# Refining a minibinder against a Shimia thalassica periplasmic protein

The starting design was a 92-residue minibinder that lay against a periplasmic protein from Shimia thalassica, meeting it through both helices and strands. All structures and outcomes described here came from computation, and none was measured experimentally.

Target sequence: MSLVRSTLTGCFFAVSLVGIGQTEEAPKIDPIAAETIERAGALLAQAENISVRWFVAYDEILDGREKLTHMRSGFSLLSREDGYYAHVVDGLDTREMYYDGTTLAIHDVEKDAYVQAYIPGDYEELIDRADQEYGLEIPIWSVLSKRYQGQYLEDAETAAYIGLTRVGAQLAHHVALSNYDEDWQVWIAADDDNPELLMLVGTDPYTQGWPQYRVYFSDWDMNPEIEEGAFSFQPGENSERMVWPKSPDQ

Starting binder sequence: MVFEFSFPPSGGDFYYMLIFLRLLLPFVVNGETEMDRFVNYLFRLRDNDDDEDYYYEKVFYYRRDSGRRRRLRVTVYYNSKTGELSIRIERL

In silico complex, binder last:
């Protein structure tokens, strides 16, 4: 009876010392985590035409206390040479974006109102100029852009391979990243031939409530059919063209 | 990026600005309910019988798909002598 207690105590401290040795300080960037992210990025970067469905759920911290969840969903079609289309549902509002390499059009479907912007270039120029000149965010640009899709890894102070899990029915690699400003989690299909991005979660650890930005991806197509006129907006007879605000004299 | 709106003492322009804000400059962090509160505040300002000048400034922050935080400064000025309402939206 007393032998059970005494036998474990001495060995327990020895085992604890092995356990207390702890893993060596984890490398700041786990090579497996980096490779997992890079393989998903390579799949996207190799594709000239891409389509995907996406669903966003994000948090608003109201009055420093209440956490509200808001949602957007959509479909994006990209041809890196030819243009971009997005269909976006945001609450009760439906918006469509059309870019044909020259003109960006944004259409409020329910109001039948639109704006146009002259942005000659390709998808990478669109992202930068829409943001800088118009304050516009192109949906999921941080995923689809060749310049920005690696940004989470490049900015990371730490990256850890968490392990295998599932997103819905799909087996997935789970990676966690942190930088000075935010934390990210990434889920990538555990398919060596088709490492699709399945889910992203961004967390703001410096705002009370740790608000999150969550994106779910489905129906990736790395070679979609692109219909004629997919990137061109055609207003109806009664569509209202809105103009960009300028100075009061304009 | 800076946007400026100026509204004479007529009601139609607020609705135009609301459509514009929702179409082009969404608040994505602290934004949905705070945006609705801000818009409702602007509608109350327009209906106000007060003969006083009014100045209001609020900094909104939001987070884009990149996860980066950005700030908008919104400045509202009401001139009680002319009835004109001026709104400036500036990205910081």
């Amino acid at each position: 009876m007393s032998l059970v207690r005494s036998t474990l105590t001495g060995c327990f401290f020895a085992v604890s010392l092995v356990g207390i040795g702890q893993t060596e300080e984890a490398p700041k960037i786990d090579p497996i985590a980096a490779e997992t992210i890079e393989r998903a990025g390579a799949l996207l970067a190799q594709a000239e035409n891409i389509s995907v469905r996406w669903f966003v759920a994000y948090d608003e911290i109201l009055d420093g206390r209440e956490k509200l969840t808001h949602m957007r969903s959509g479909f994006s079609l990209l041809s890196r040479e030819d243009g971009y289309y997005a269909h976006v549902v945001d609450g009760l509002d439906t918006r469509e974006m059309y870019y044909d390499g020259t003109t960006l059009a944004i259409h409020d479907v329910e109001k039948d109102a639109y704006v146009q912007a002259y942005i000659p270039g390709d998808y990478e120029e669109l992202i930068d100029r829409a943001d800088q000149e118009y304050g516009l965010e192109i949906p999921i640009w941080s995923v689809l852009s060749k310049r920005y899709q690696g940004q989470y890894l490049e900015d990371a102070e730490t990256a850890a391979y968490i392990g295998l899990t599932r997103v819905g029915a799909q087996l997935a690699h789970h990676v966690a990243l942190s930088n000075y400003d935010e934390d990210w989690q990434v889920w990538i299909a555990a398919d060596d031939d088709n490492p699709e991005l399945l889910m992203l979660v961004g967390t703001d650890p410096y705002t009370q409530g740790w608000p999150q930005y969550r994106v779910y991806f489905s129906d990736w197509d790395m070679n979609p059919e692109i219909e004629e006129g997919a990137f061109s907006f055609q207003p109806g007879e009664n569509s209202e063209r809105m103009v960009w605000p300028k100075s009061p004299d304009q | 990026m800076v946007f400026e709106f100026s509204f004479p003492p007529s009601g139609g322009d607020f609705y135009y600005m609301l459509i514009f804000l929702r179409l082009l400059l969404p608040f994505v962090v602290n934004g949905e309910t705070e945006m609705d509160r801000f818009v409702n505040y602007l509608f109350r300002l327009r209906d106000n019988d007060d003969d006083e000048d009014y100045y209001y400034e609020k900094v909104f922050y939001y987070r884009r798909d990149s996860g980066r935080r950005r700030r908008l400064r919104v400045t509202v000025y009401y001139n009680s002598k002319t009835g004109e309402l001026s709104i400036r939206i500036e990205r910081l």

The binder's first strand and first helix gathered Phe3, Phe5, Ile19, Phe20 and Leu24 around target Met242, Trp244 and Pro245. Its second helix hydrogen-bonded to target Glu60. Further along, binder Arg63, Arg64, Arg68, Arg69, Arg70 and Arg91 formed salt bridges with acidic target residues.

## 1. Phe27 to Leu and Arg64 to Ile

Mutating Phe27 to Leu and Arg64 to Ile was predicted to impair binding, and the variant could not be placed reliably. Loop residue Phe27 had lacked a steady partner, whereas Arg64, on the second strand, had paired with target Glu137. Losing that salt bridge was a plausible cause, although neither mutation was tested alone.

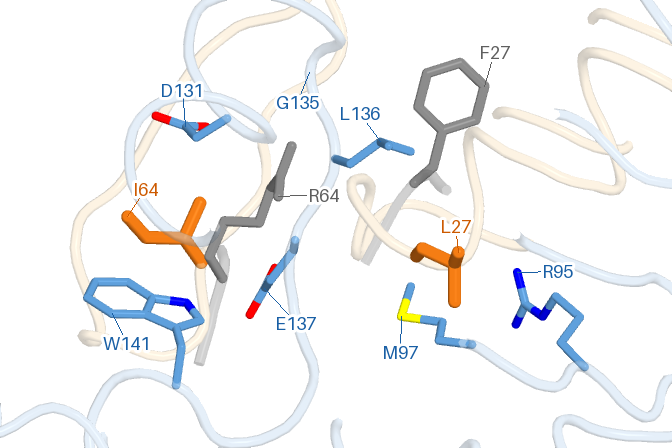
Phe27 to Leu and Arg64 to Ile, overlaid on the parent pose near target Arg95, Met97 and Glu137, with old side chains gray, new ones orange and target residues blue. Throughout, dashed lines are the polar contacts of just the one model drawn; the text counts only contacts that most of the models share.

## 2. Thr33 to Ile and Tyr61 to Leu

Predicted binding was impaired by Thr33 to Ile with Tyr61 to Leu, and no dependable arrangement emerged. On the second helix, Thr33 had hydrogen-bonded to target Glu60 and rested against Leu62 and Leu68; binder Tyr61, on the second strand, had made no consistent contact. Isoleucine's extra bulk may have fitted poorly, or losing the tyrosine may have disturbed the binder itself.

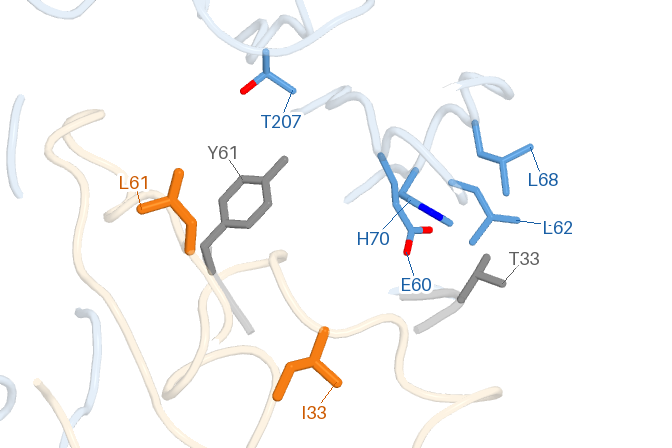
Thr33 to Ile and Tyr61 to Leu, overlaid on the parent pose near target Glu60, Leu62 and Leu68.

## 3. Arg22 to Tyr and Arg69 to Lys

Arg22 to Tyr and Arg69 to Lys were together predicted to impair binding severely, leaving the binder's position uncertain. First-helix Arg22 had bonded to target Arg95 through its backbone, while third-strand Arg69 had bridged target Asp181 and Asp204. Lysine kept the charge but perhaps could not span both carboxylates as arginine's broad guanidinium group had.

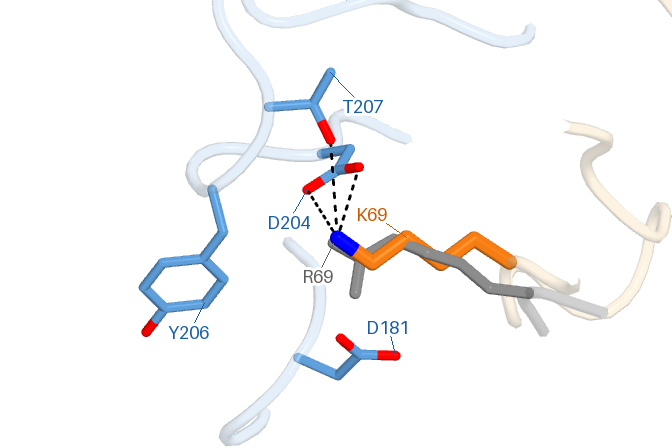
Arg69 to Lys beside target Asp181 and Asp204.

## 4. Phe3 to Thr and Phe20 to Met

The variant combining Phe3 to Thr with Phe20 to Met showed impaired predicted binding and no convincing docked structure. Both rings had lain against target Trp244 and Pro245, with Phe3 also reaching target Tyr134 and Phe20 reaching Met242. A small polar residue and a flexible one probably covered this hydrophobic patch less well.

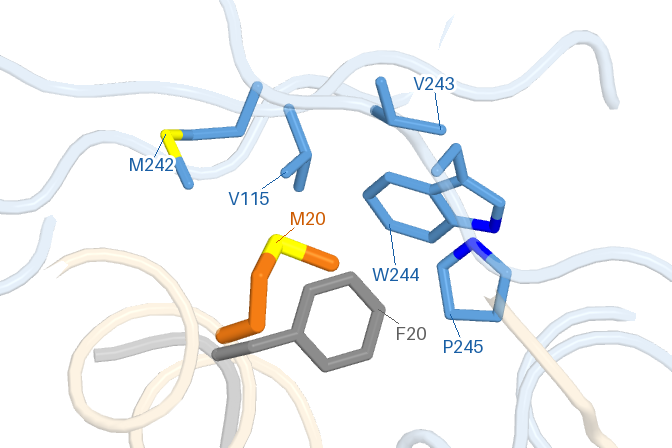
Phe20 to Met among target Met242, Trp244 and Pro245.

## 5. Leu23 to Ile and Ser66 to Tyr

Leu23 to Ile and Ser66 to Tyr left predicted binding essentially unchanged. On the first helix, isoleucine preserved leucine's contacts with target Ile106, Asp108 and Val115. At loop position 66, tyrosine exchanged target Trp141 for Gln151, Tyr152, Asp155 and Trp184. The wider contact brought no net benefit, and the starting design remained the parent sequence.

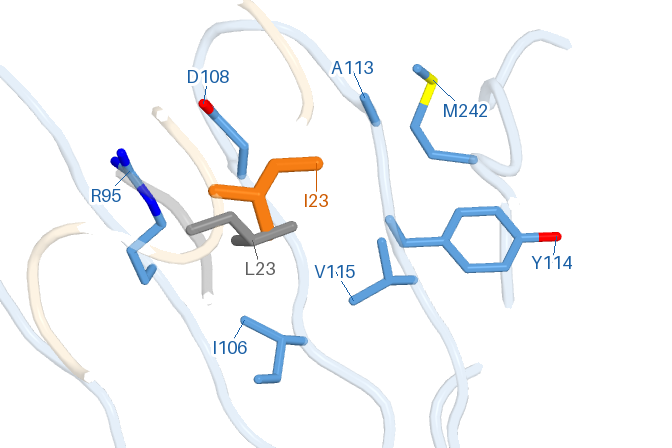
Leu23 to Ile near target Ile106, Asp108 and Val115.

## 6. Tyr16 to Ser and Arg68 to Gln

Tyr16 to Ser with Arg68 to Gln was predicted to improve binding, and both entered the parent sequence. First-helix Tyr16 had contacted target Met242 and the Val243 backbone, whereas serine only grazed Glu240 and Met242. On the third strand, glutamine gave up a salt bridge to target Asp155. Binder Arg64 and Asp65 gained contact with target Trp141, but the contacts did not clearly explain the improvement.

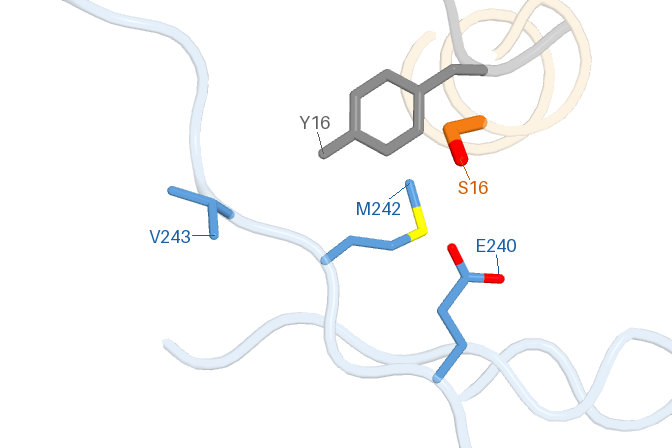
Tyr16 to Ser beside target Glu240, Met242 and Val243.

## 7. Glu4 to Asn, Tyr15 to Trp and Arg64 to Glu

A large impairment of binding was predicted for Glu4 to Asn, Tyr15 to Trp and Arg64 to Glu, with no trustworthy placement. Glu4 had shared a backbone hydrogen bond with target Lys246, and first-helix Tyr15 had lacked a regular partner. The charge reversal seemed the likeliest cause, since Arg64 had paired with target Asp131 and Glu137, which would repel glutamate.

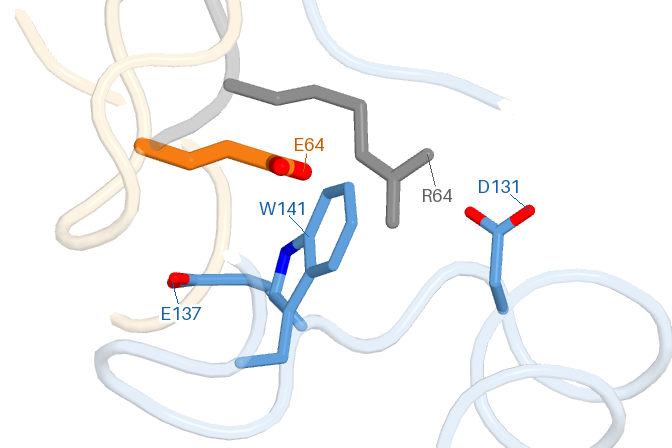
Arg64 to Glu near target Asp131, Glu137 and Trp141.

## 8. Ser66 to Phe and Gln68 to Arg

Ser66 to Phe, accompanied by the reversion of Gln68 to Arg, was predicted to impair binding. Phenylalanine traded serine's contacts with target Trp141 and Tyr148 for Ser142, Trp184 and Leu200. The restored arginine met target Tyr180 instead of its original partner, Asp155. Binder Arg63 lost its salt bridge to target Asp181, suggesting that the larger residues disturbed their neighbours.

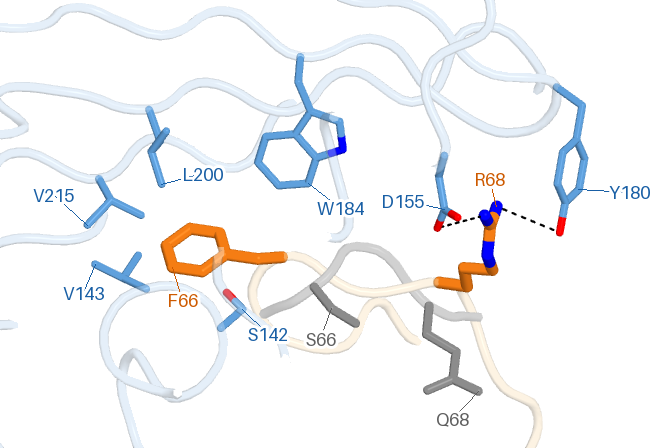
Ser66 to Phe and Gln68 to Arg near target Ser142, Tyr180, Trp184 and Leu200.

## 9. Arg64 to Ile, Ser66 to Glu and Arg70 to Thr

Together, Arg64 to Ile, Ser66 to Glu and Arg70 to Thr greatly impaired predicted binding, and the complex could not be modelled with confidence. They removed the arginines that had paired with target Asp131 and, for Arg64, Glu137, and put an acid where serine had touched target Trp141. The added negative character probably suited this acidic surface poorly.

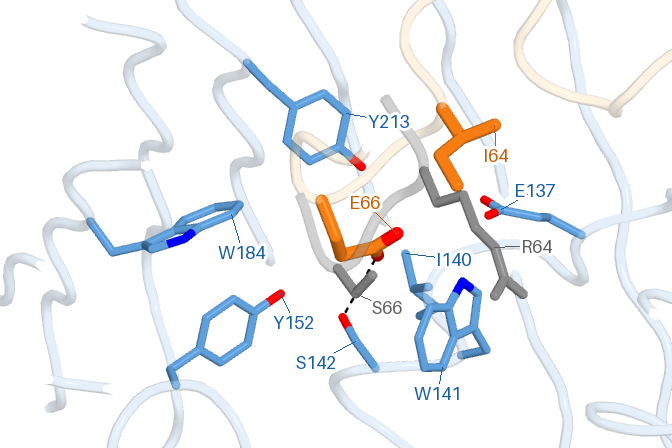
Ser66 to Glu and Arg64 to Ile near target Glu137, Trp141 and Ser142.

## 10. Leu24 to Tyr, Glu32 to Arg and Thr33 to Val

Binding was predicted to improve with Leu24 to Tyr, Glu32 to Arg and Thr33 to Val, and all were carried forward. Tyrosine kept leucine's contact with target Trp244, reached Leu136 and hydrogen-bonded to the Tyr134 backbone. On the second helix, Arg32 replaced a likely repulsion from target Asp90 with a salt bridge. Valine lost threonine's side-chain bond to target Glu60 but retained the backbone bond and the Leu62 contact. Binder Phe27 also settled against target Ile106 and Pro139. The individual contributions could not be separated.

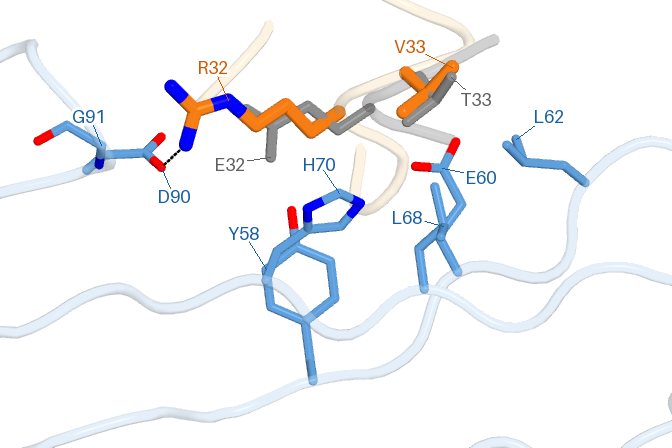
Glu32 to Arg and Thr33 to Val near target Glu60, Leu62, His70 and Asp90.

## 11. Leu23 to His and Val28 to Tyr

Introducing Leu23 to His and Val28 to Tyr was predicted to impair binding. Histidine hydrogen-bonded to target Asp108 but lost leucine's packing against Ile106, Tyr114 and Val115. In the following loop, Val28 had touched target Leu136, whereas tyrosine merely brushed Arg72. The new polar bond apparently did not repay the lost hydrophobic contact.

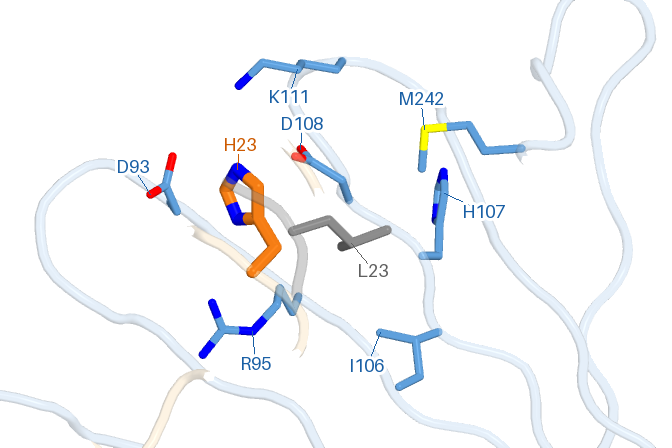
Leu23 to His near target Asp93, Ile106 and Asp108.

## 12. Ser16 to Leu and Gly31 to Ser

Ser16 to Leu and Gly31 to Ser improved predicted binding and joined the parent sequence. Leucine rested against target Glu240, which serine had scarcely reached, while loop position 31 stayed only marginally in contact with target Tyr58 and Glu60. Binder Phe3 regained target Trp244, and binder Phe27 added target Leu136. Leucine's longer reach may have helped, although its effect was not isolated.

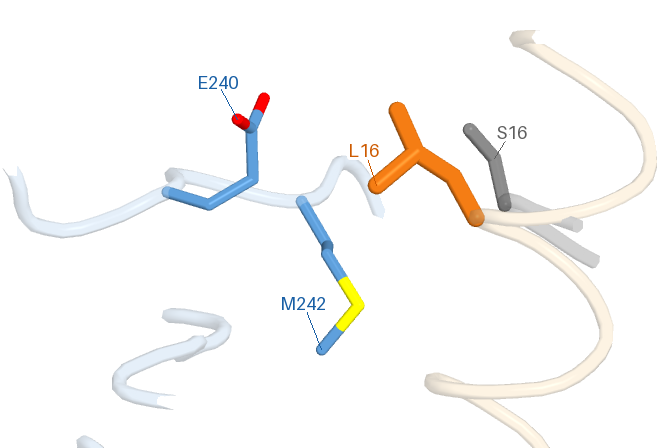
Ser16 to Leu beside target Glu240 and Met242.

## 13. Arg22 to Asp and Ser66 to Arg

The pairing of Arg22 to Asp with Ser66 to Arg was predicted to impair binding. Arg22 had only skimmed target Arg95; aspartate gained a salt bridge to target Lys111 but sat close to Asp93 and Asp108. Arg66 kept contact with target Trp141 and paired with Asp155. Repulsion around position 22, or crowding in the loop, may have outweighed the new salt bridges.

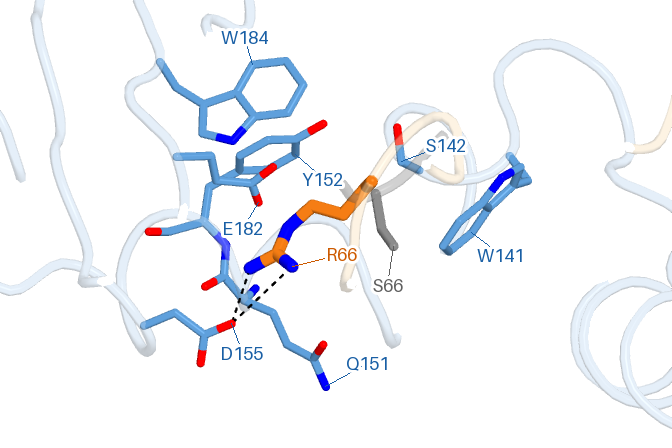
Ser66 to Arg near target Trp141, Tyr152 and Asp155.

## 14. Arg32 to Ala, Val33 to Glu and Arg70 to Leu

Arg32 to Ala, Val33 to Glu and Arg70 to Leu were predicted to impair binding sharply. The binder shifted, and none of the new residues held a stable contact. Salt bridges to target Asp90 and Asp131 disappeared, along with these positions' contacts with Glu60 and Leu62, suggesting that they had jointly helped to orient the binder.

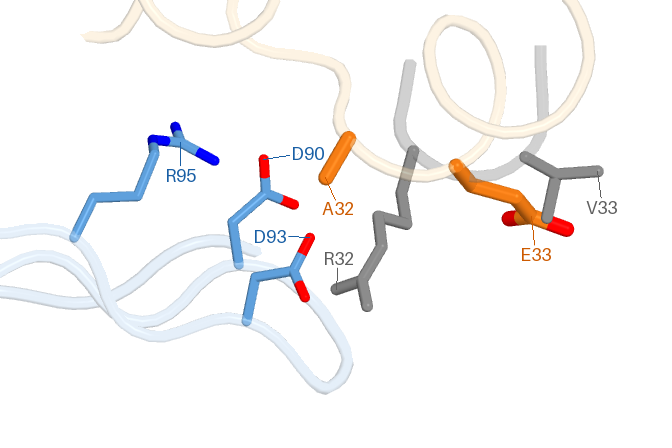
Arg32 to Ala and Val33 to Glu, with the parent overlaid on the new pose, near target Asp90, Asp93 and Arg95.

## What the predictions favored

The best design was variant 12, whose predicted binding was far better than that of the starting design. It carried Tyr16 to Leu, Leu24 to Tyr, Gly31 to Ser, Glu32 to Arg, Thr33 to Val and Arg68 to Gln.

Final binder sequence: MVFEFSFPPSGGDFYLMLIFLRLYLPFVVNSRVEMDRFVNYLFRLRDNDDDEDYYYEKVFYYRRDSGQRRRLRVTVYYNSKTGELSIRIERL

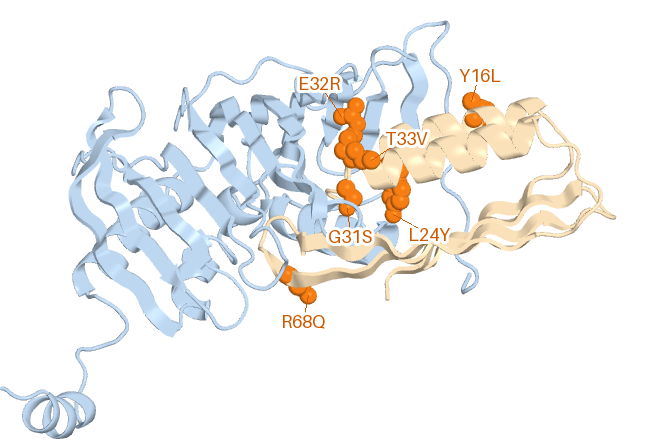
The final complex, with the target pale blue, the binder pale orange and side chains that differ from the start as orange spheres.

Because mutations always came in groups, the preferences at single positions remained inferences. The predictions favored aromatic residues at binder positions 3, 20 and 24 around target Trp244, an aliphatic residue at 23 against target Ile106, and phenylalanine at 27 beside target Leu136 and Pro139. Leucine suited position 16, and compact valine suited 33, where the backbone bonded to target Glu60.

The target's acidic surface was best matched by binder arginines: position 32 for Asp90, 63 and 69 for Asp181 and Asp204, 64 for Glu137, and 64, 70 and 91 for Asp131. Position 68 did not need one. The predictions disfavored variants that removed the arginines at 32, 64, 69 or 70, placed acids at 22, 33, 64 or 66, or exchanged hydrophobic packing for polar groups at 3 or 23. Serine sufficed at 66, where no variant with a larger side chain improved predicted binding, even when it added contacts.